# Antibody Recognition of a KTSC Domain Protein

The target was a KTSC domain-containing protein from *Gracilibacillus*.

Target sequence: MMKTTTFNRQLWELNSFDSISYDKEKKLLCIYFFNGITLEFHSISEEIIFQFILETNKEGFIEERLKTTFPFHEVTCPSSVHLNM

Starting antibody Fv, with heavy and light chains each numbered sequentially: VH: DVQLQESGPSLVKPSQTLSLTCSVTGDPIRREVWSWIRKFPGNRLEYMGFVSYDGLTYYNPSLKSRISITRDTSKNQYYLDLNSVTTEDTATYYCANGPLAYWGQGTLVTVSA VL: DIVLTQSPATLSVTPGNSVSLSCRASQSISKYLHWYQQKSHESPRLLIKYASKLESGIPSRFSGSGSGTDFTLSINSVETEDFGMYFCQQGESSLYTFGGGTKLEIK

Structure prediction before any mutation:
């Protein structure tokens, strides 16, 4: 089952994302970037999720540890925002 | 500002379960990761684990499944249960946010017969 | 587990003088080292994150340096409110660990 964690942006000093989802059984980590891109990382163990959640430099962890160690792909979610203003 | 406050008994007998509550005020816990830390006599600090808002948990392996961290989002509270305590669990217990930037005031729990 | 060794255990200083506190890691933790102050009967207060980044609201007389295994917290012109315990904490591993602390006391 996919579980979502949202971080306080200011406390973690996050510039590019503030929420992730993790499915333990699929070993799937999704990171939802503000620019509309989602990175889907595969083969992510719970140990890696715990390291990521505790990591104080999360954006560096993504670039230096996750992207370099685990298979991933980029998903662009269409933003179907209907502006009624 | 976020404020955290620990509450619970100050004295627990060996073999019982130590149960503490962290109440979060000032800003609701609709996000984040929430931690428990303890400080033993002699100033040794130990990170105990976390719970996320959505219920993902992590526990320090040294606590050997004796620990459970849960939350009640409707009460803006999260909880520590530590089973089968011994006198070695005597410590000041702190709740804190995920990056350990905000800490509660701490509560001394003495484990004694 | 990553062991953080703080030295000295106790540091006596006259207010107005400057001091440096050491934290050494058992393996490289890059820059993921954070410093806390804890005064008597208070909770820990975050001073420095990422080895050298001063937390908002912390006086500029505090500074941090280091990378890898050797880290230093410096206090320029110690004030009387600075006395207390100082802890380092690493955020590199899957388990946060803390140093044993340095007690800063009046000489």
């Amino acid at each position: 089952m996919m579980k979502t964690t949202t971080f306080n942006r200011q406390l973690w000093e996050l510039n590019s994302f503030d929420s992730i989802s993790y499915d333990k059984e699929k070993k799937l980590l999704c990171i939802y970037f503000f620019n509309g891109i989602t990175l889907e990382f595969h083969s992510i163990s719970e140990e890696i999720i715990f390291q990521f959640i505790l990591e104080t430099n999360k954006e560096g962890f993504i670039e230096e540890r996750l992207k370099t160690t685990f298979p991933f792909h980029e998903v662009t979610c269409p933003s179907s925002v209907h502006l009624n203003m | 500002d976020v404020q955290l406050q620990e509450s619970g008994p100050s004295l627990v007998k060996p073999s019982q379960t130590l149960s503490l509550t962290c109440s979060v005020t000032g800003d609701p816990i609709r996000r984040e990761v929430w931690s428990w830390i303890r400080k033993f006599p002699g100033n040794r600090l130990e990170y105990m684990g976390f719970v996320s808002y959505d219920g993902l948990t992590y526990y320090n392996p040294s606590l050997k499944s004796r620990i459970s961290i849960t939350r009640d989002t409707s009460k803006n509270q999260y909880y520590l249960d530590l089973n089968s305590v011994t006198t070695e669990d005597t410590a000041t217990y702190y709740c804190a946010n995920g990056p350990l930037a905000y800490w509660g005031q701490g509560t001394l729990v003495t484990v004694s017969a | 587990d990553i062991v953080l060794t703080q030295s000295p255990a106790t540091l006596s200083v006259t207010p107005g003088n400057s001091v440096s506190l050491s934290c050494r890691a058992s393996q490289s933790i890059s820059k993921y080292l954070h410093w806390y102050q804890q005064k008597s009967h208070e909770s820990p207060r975050l001073l420095i994150k990422y080895a050298s980044k001063l937390e908002s609201g912390i006086p500029s007389r505090f500074s941090g340096s280091g990378s890898g295994t050797d880290f230093t917290l410096s206090i320029n012109s110690v004030e009387t409110e600075d006395f207390g315990m100082y802890f380092c904490q690493q955020g590199e591993s899957s388990l946060y660990t803390f140093g044993g602390g340095t007690k800063l006391e009046i000489k």

All structures and binding changes described here came from computational prediction, not from laboratory measurement.

## 1. Heavy F50I and G98S

With heavy F50I and G98S, interaction with the target was predicted to be strongly disfavoured. Heavy F50 had rested against target helix residues I53 and L54, while heavy G98 in CDR-H3 had grazed target W12. The mutant could not be placed reliably on the target. Losing the aromatic surface or crowding the glycine site might have been responsible.

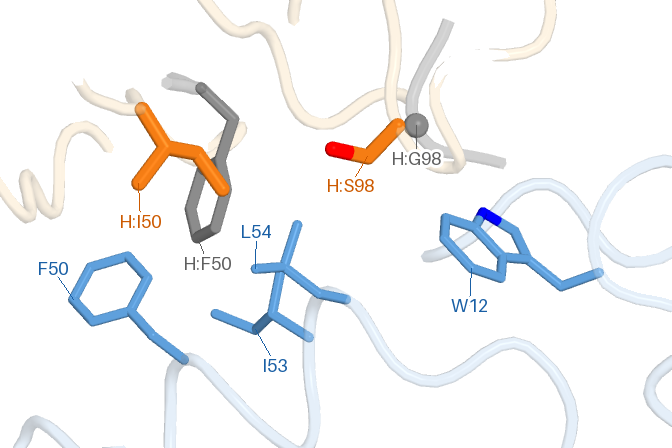
Heavy F50I and G98S near target W12, F50, I53 and L54, with old side chains in gray, new ones in orange and target residues in blue. Each close-up shows one of several predicted models, with close polar atoms joined by dashes; only those that persist from model to model count as bonds in the text.

## 2. Heavy G98Y and light Y50N

Once heavy G98Y and light Y50N were made, the modelled interaction was undermined. Both original residues had lightly touched target W12, and light Y50 had also brushed target E13 and T56. The mutant's binding geometry was too uncertain to explain the decline.

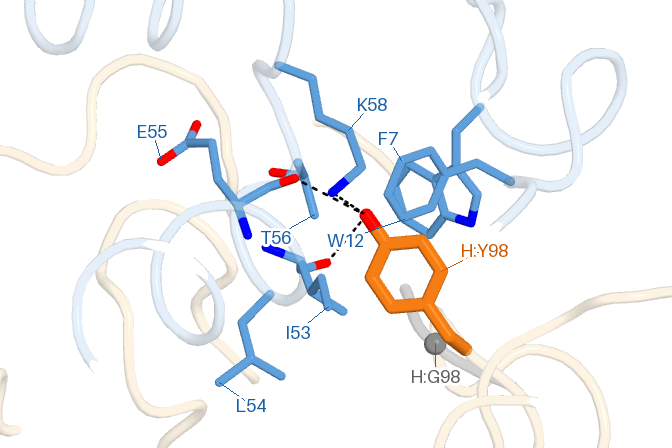
Heavy G98Y, with target residues including F7, W12, L54 and T56.

## 3. Heavy D54N and light Y32R

After heavy D54N and light Y32R, the antibody was predicted to bind more loosely. Heavy N54 kept the aspartate's hydrogen bond to the target T4 backbone and added one to target T5, but no longer packed against target K3. Light R32 exchanged the tyrosine's hydrogen bond with target N57 for a salt bridge to target E55, while approaching the positive target R65. Repulsion there, or removal of a negative charge near the lysine, may have outweighed the gains.

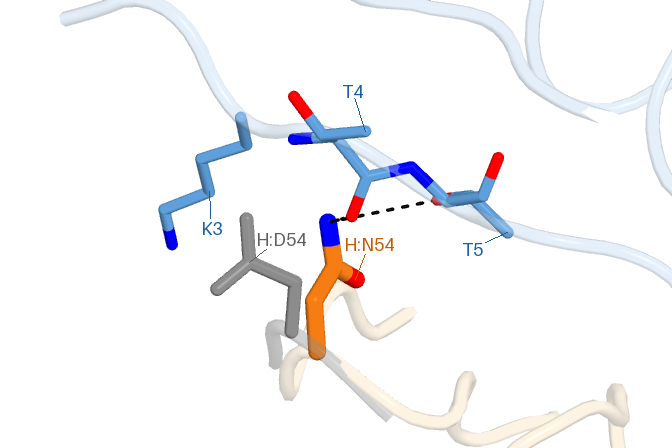
Heavy D54N beside target K3, T4 and T5.

## 4. Heavy E32L and N97M, light Y50N

The mutant carrying heavy E32L, heavy N97M and light Y50N was computed to bind less favourably than the parent sequence. Heavy E32 in CDR-H1 had paired its backbone with target T6 and hydrogen-bonded to target W12, while heavy N97 and light Y50 had made only glancing contacts. Leucine's side chain cannot hydrogen-bond, a plausible cost, but no dependable complex emerged to test that idea.

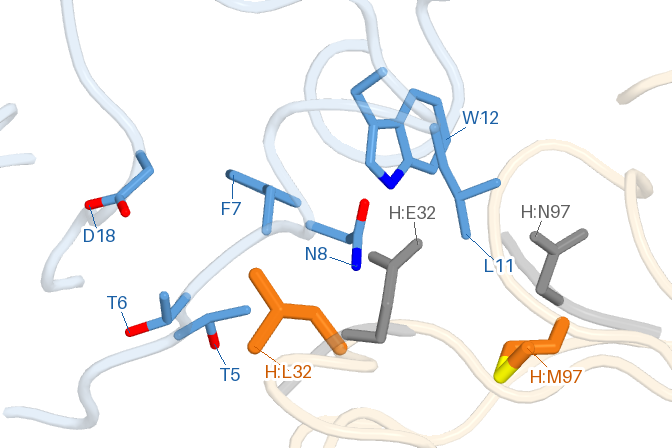
Heavy E32L and N97M, with target residues including T6, N8, L11 and W12.

## 5. Heavy E32D and S52T

There was reason to expect that heavy E32D and S52T made binding much stronger. Heavy D32 preserved the bonds to target T6 and W12, added a hydrogen bond to the target N8 backbone, and packed against target F7, N8 and W12. Neighbouring heavy V33 also gained contact with that tryptophan. Heavy T52 lay against target T5, as the serine had.

The shorter acid apparently fitted this target loop more closely, although the threonine's contribution could not be separated. Both mutations entered the parent sequence.

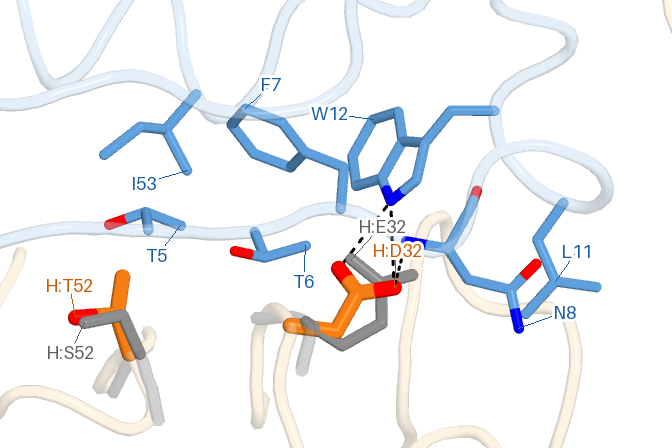
Heavy E32D and S52T among target T5, T6, F7, N8 and W12.

## 6. Heavy T57I and light Y32R

With heavy T57I and light Y32R, predicted binding was essentially unaffected. Heavy position 57 only skimmed target F50 with either side chain. Light R32 again gave up target N57 for a salt bridge with target E55, and light Y50 shifted from target W12 and E13 toward N57. Gains and losses seemed to balance, and the parent sequence was retained.

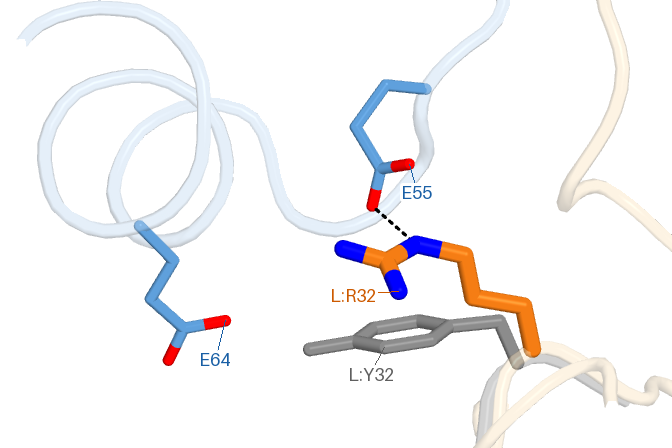
Light Y32R near target E55 and E64, with the old binder superimposed on the new pose.

## 7. Heavy D54S and P99N, light Y32R

Once heavy D54S, heavy P99N and light Y32R were made, the computed interaction was severely undermined. Heavy S54 lost the aspartate's hydrogen bond to the target T4 backbone. Heavy P99 had packed against target L11 and W12; asparagine still met W12 but traded the leucine packing for a backbone hydrogen bond. Light R32 paired with target E55, yet light Y50 and G91 lost their bonds to the target W12 and T56 backbones, respectively.

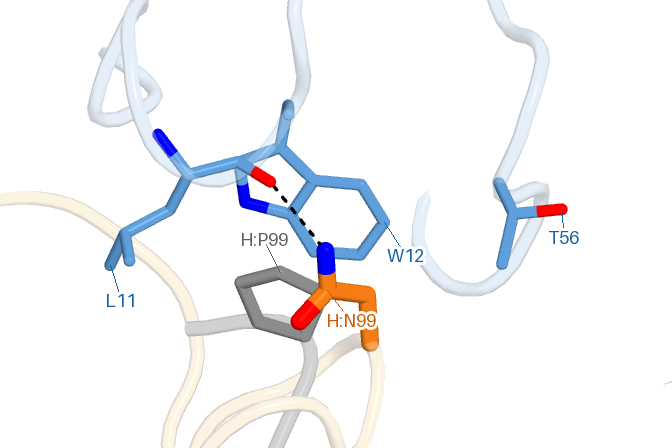
Heavy P99N beside target L11, W12 and T56.

## 8. Heavy P99N and light Y32R

After heavy P99N and light Y32R, the antibody was expected to bind more loosely than the parent sequence. Heavy N99 repeated its exchange at target L11, and light R32 lay near both target E55 and R65. The nonpolar proline ring probably suited the leucine and tryptophan better than an amide did.

This mutant differed from the preceding one only in retaining heavy D54. Its smaller predicted loss indicated that serine had been costly there, perhaps because it could not bond to the target strand.

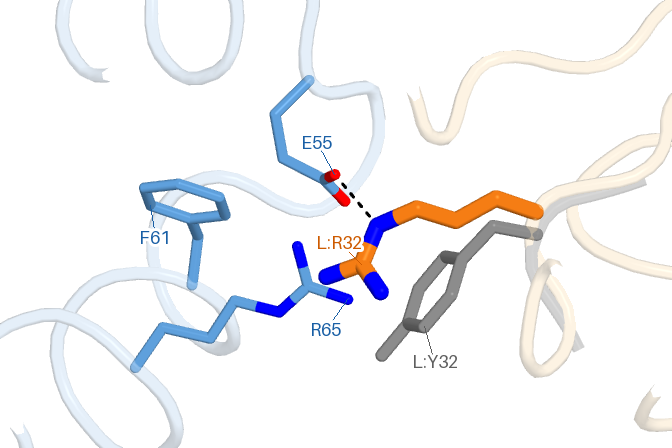
Light Y32R near target E55, F61 and R65, with the old binder superimposed on the new pose.

## 9. Heavy G98Q and light K49R

In the model, the mutant carrying heavy G98Q and light K49R bound far less favourably than the parent sequence. Heavy Q98 packed against target W12, which glycine had only grazed, but heavy V33 and light Y50 lost their interactions with that residue. Light R49, in the framework, abandoned the lysine's salt bridge with target E13 and engaged target L11. Conserving charge had not conserved the ion pair, and added bulk at heavy position 98 may have disturbed the fit.

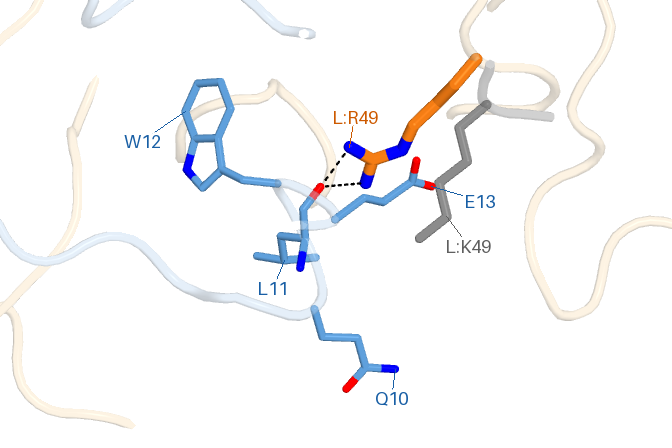
Light K49R among target Q10, L11, W12 and E13.

## 10. Heavy G55H and light K49W

Heavy G55H and light K49W were expected to make binding weaker. Heavy H55, like the glycine, hardly touched target K3. Light W49 packed against target E13 and T56 but could not replace the lysine's salt bridge, and light Y50 and K53 lost packing against E13. Both substitutions of light K49 had thus broken the same ion pair, suggesting that it mattered.

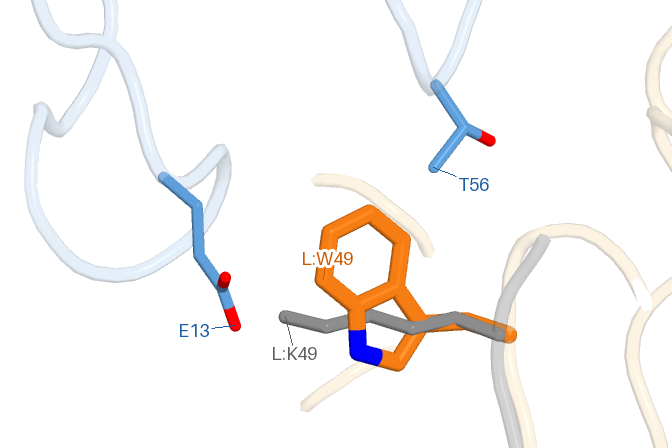
Light K49W beside target E13 and T56, with the old binder superimposed on the new pose.

## 11. Light G91P, S93R and Y96N

With light G91P, S93R and Y96N, the modelled interaction was strongly disfavoured. These CDR-L3 positions had hydrogen-bonded to target T56, E55 and L54, respectively, largely through backbone atoms. Light P91 and R93 made no lasting contact, and light N96 scarcely reached the leucine against which tyrosine had packed. Proline restricts backbone shape and lacks an amide hydrogen, so it may have distorted the loop, though any of the mutations could have contributed.

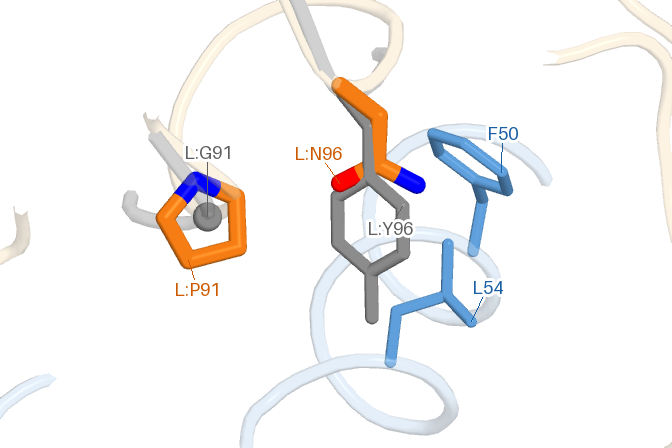
Light G91P and Y96N near target F50 and L54, with the old binder superimposed on the new pose.

## 12. Heavy D32E and Y102I, light G91Q

Once heavy D32E, heavy Y102I and light G91Q were made, the predicted interaction was greatly weakened. The mutations altered heavy D32's fit against target T6 through N8 and W12, heavy Y102's packing on target L11, and light G91's backbone partnership with target T56. No trustworthy arrangement was found for the mutant, so the cause remained unresolved.

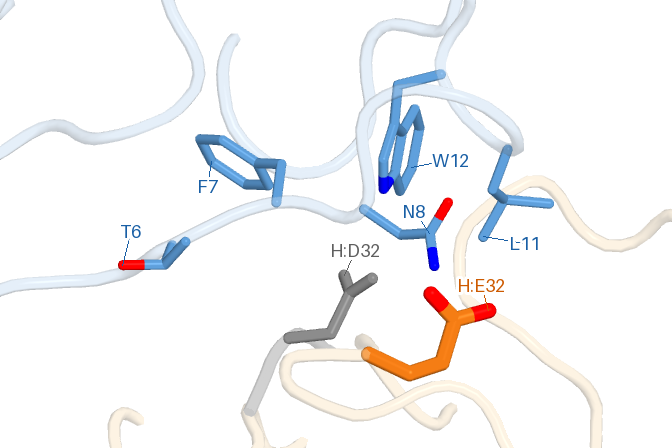
Heavy D32E, with target T6, F7, N8, L11 and W12.

## 13. Heavy R30T, L56I and T57I

After heavy R30T, L56I and T57I, the antibody was predicted to bind more tightly. Heavy position 30 had no persistent contact before or after, and position 57 still only brushed target F50. Heavy L56 had packed against target F50, whereas I56 met target K3 and I53, and heavy T52 also reached I53. Branching nearer the backbone may have helped isoleucine fit between the target's strand and helix, although its effect was not isolated. All three mutations joined the parent sequence.

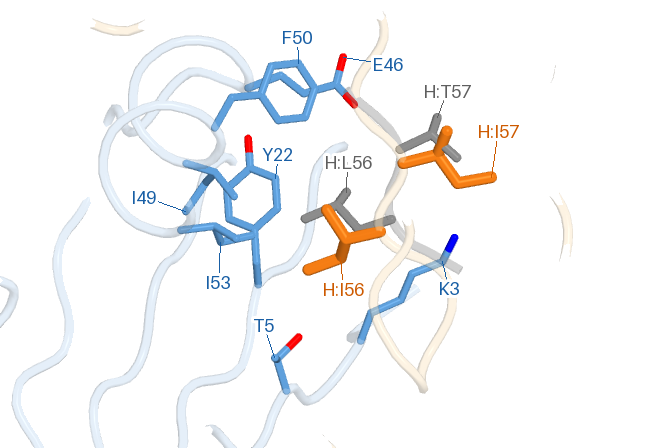
Heavy L56I and T57I, with target residues including K3, I49, F50 and I53.

## 14. Light Y32R and E92T

The mutant carrying light Y32R and E92T was computed to bind more favourably than the parent sequence. Light R32 formed its salt bridge with target E55 while keeping the packing against target N57. Light E92 had placed a negative charge near E55, which the neutral threonine removed. Light S93 gained contacts with target Q51, E55 and F61.

Earlier mutants containing light Y32R had all retained light E92, and none had improved the prediction. Supplying an opposite charge and removing a like one may therefore have worked together. Both mutations were kept.

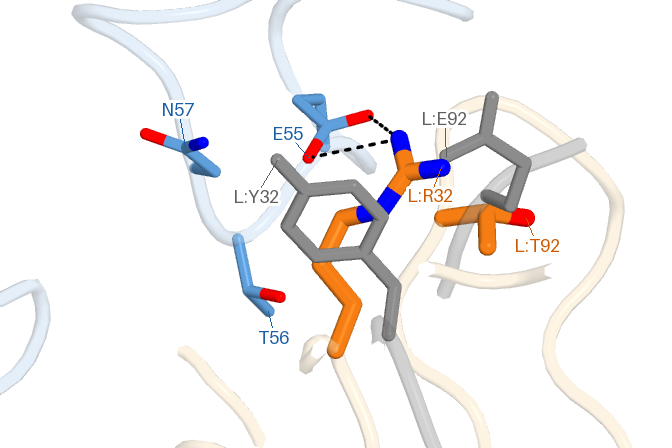
Light Y32R and E92T beside target E55, T56 and N57.

## 15. Heavy F50W and G55L

There was reason to expect that heavy F50W and G55L made binding weaker. Heavy W50 covered the same target F50, I53 and L54 as the phenylalanine, and heavy L55 kept the backbone hydrogen bond to target K3. However, heavy D54, I56 and Y58 lost packing against target T4, I49 and L54, respectively. The extra bulk may have displaced neighbours in CDR-H2. The parent sequence stood.

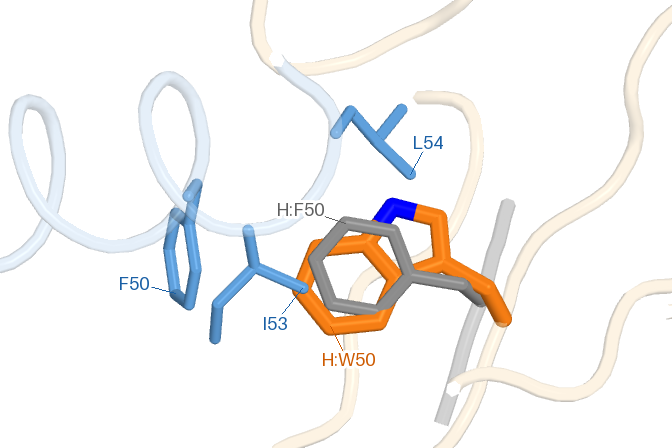
Heavy F50W against target F50, I53 and L54.

## The resulting antibody

Mutant 14 was the best design, with a confidently modelled interface and far better predicted binding than the starting antibody. It carried heavy R30T, E32D, S52T, L56I and T57I, together with light Y32R and E92T.

Final sequence: VH: DVQLQESGPSLVKPSQTLSLTCSVTGDPITRDVWSWIRKFPGNRLEYMGFVTYDGIIYYNPSLKSRISITRDTSKNQYYLDLNSVTTEDTATYYCANGPLAYWGQGTLVTVSA VL: DIVLTQSPATLSVTPGNSVSLSCRASQSISKRLHWYQQKSHESPRLLIKYASKLESGIPSRFSGSGSGTDFTLSINSVETEDFGMYFCQQGTSSLYTFGGGTKLEIK

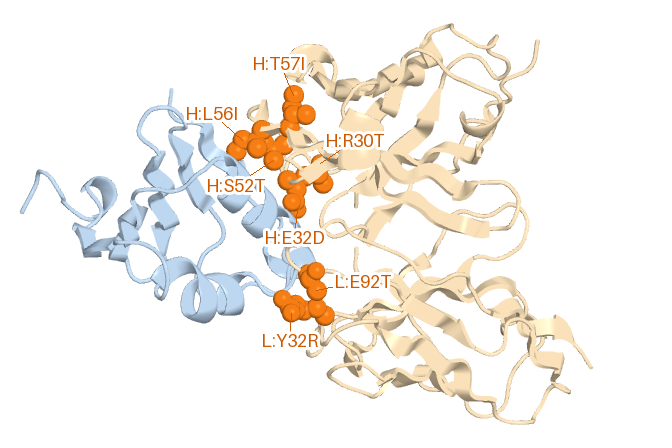
The final complex, with the target in pale blue, the binder in pale orange and side chains differing from the start as orange spheres.

## What the target favoured

Along the target's N-terminal strand and loop, the predictions favoured short hydrogen-bonding acids: heavy D54 at target T4, and heavy D32 at target N8 and W12. Target L11 and W12 suited the nonpolar surfaces of heavy V33, P99 and Y102. The helical patch of target F50, I53 and L54 suited aromatic and branched residues, notably heavy F50, I56 and Y58 and light Y96.

The target's acids were best matched by positive partners: light K49 and K53 at target E13, and light R32 at target E55, with a neutral residue at light position 92. Light G91 and Y50 secured target T56 through hydrogen bonds.

The predictions argued against replacing heavy D54, breaking the light K49 salt bridge, polar substitution of heavy P99, resizing heavy F50, or adding side chains at heavy G55, heavy G98 or light G91. Because mutations were tested in combination, most of these preferences remained inferences.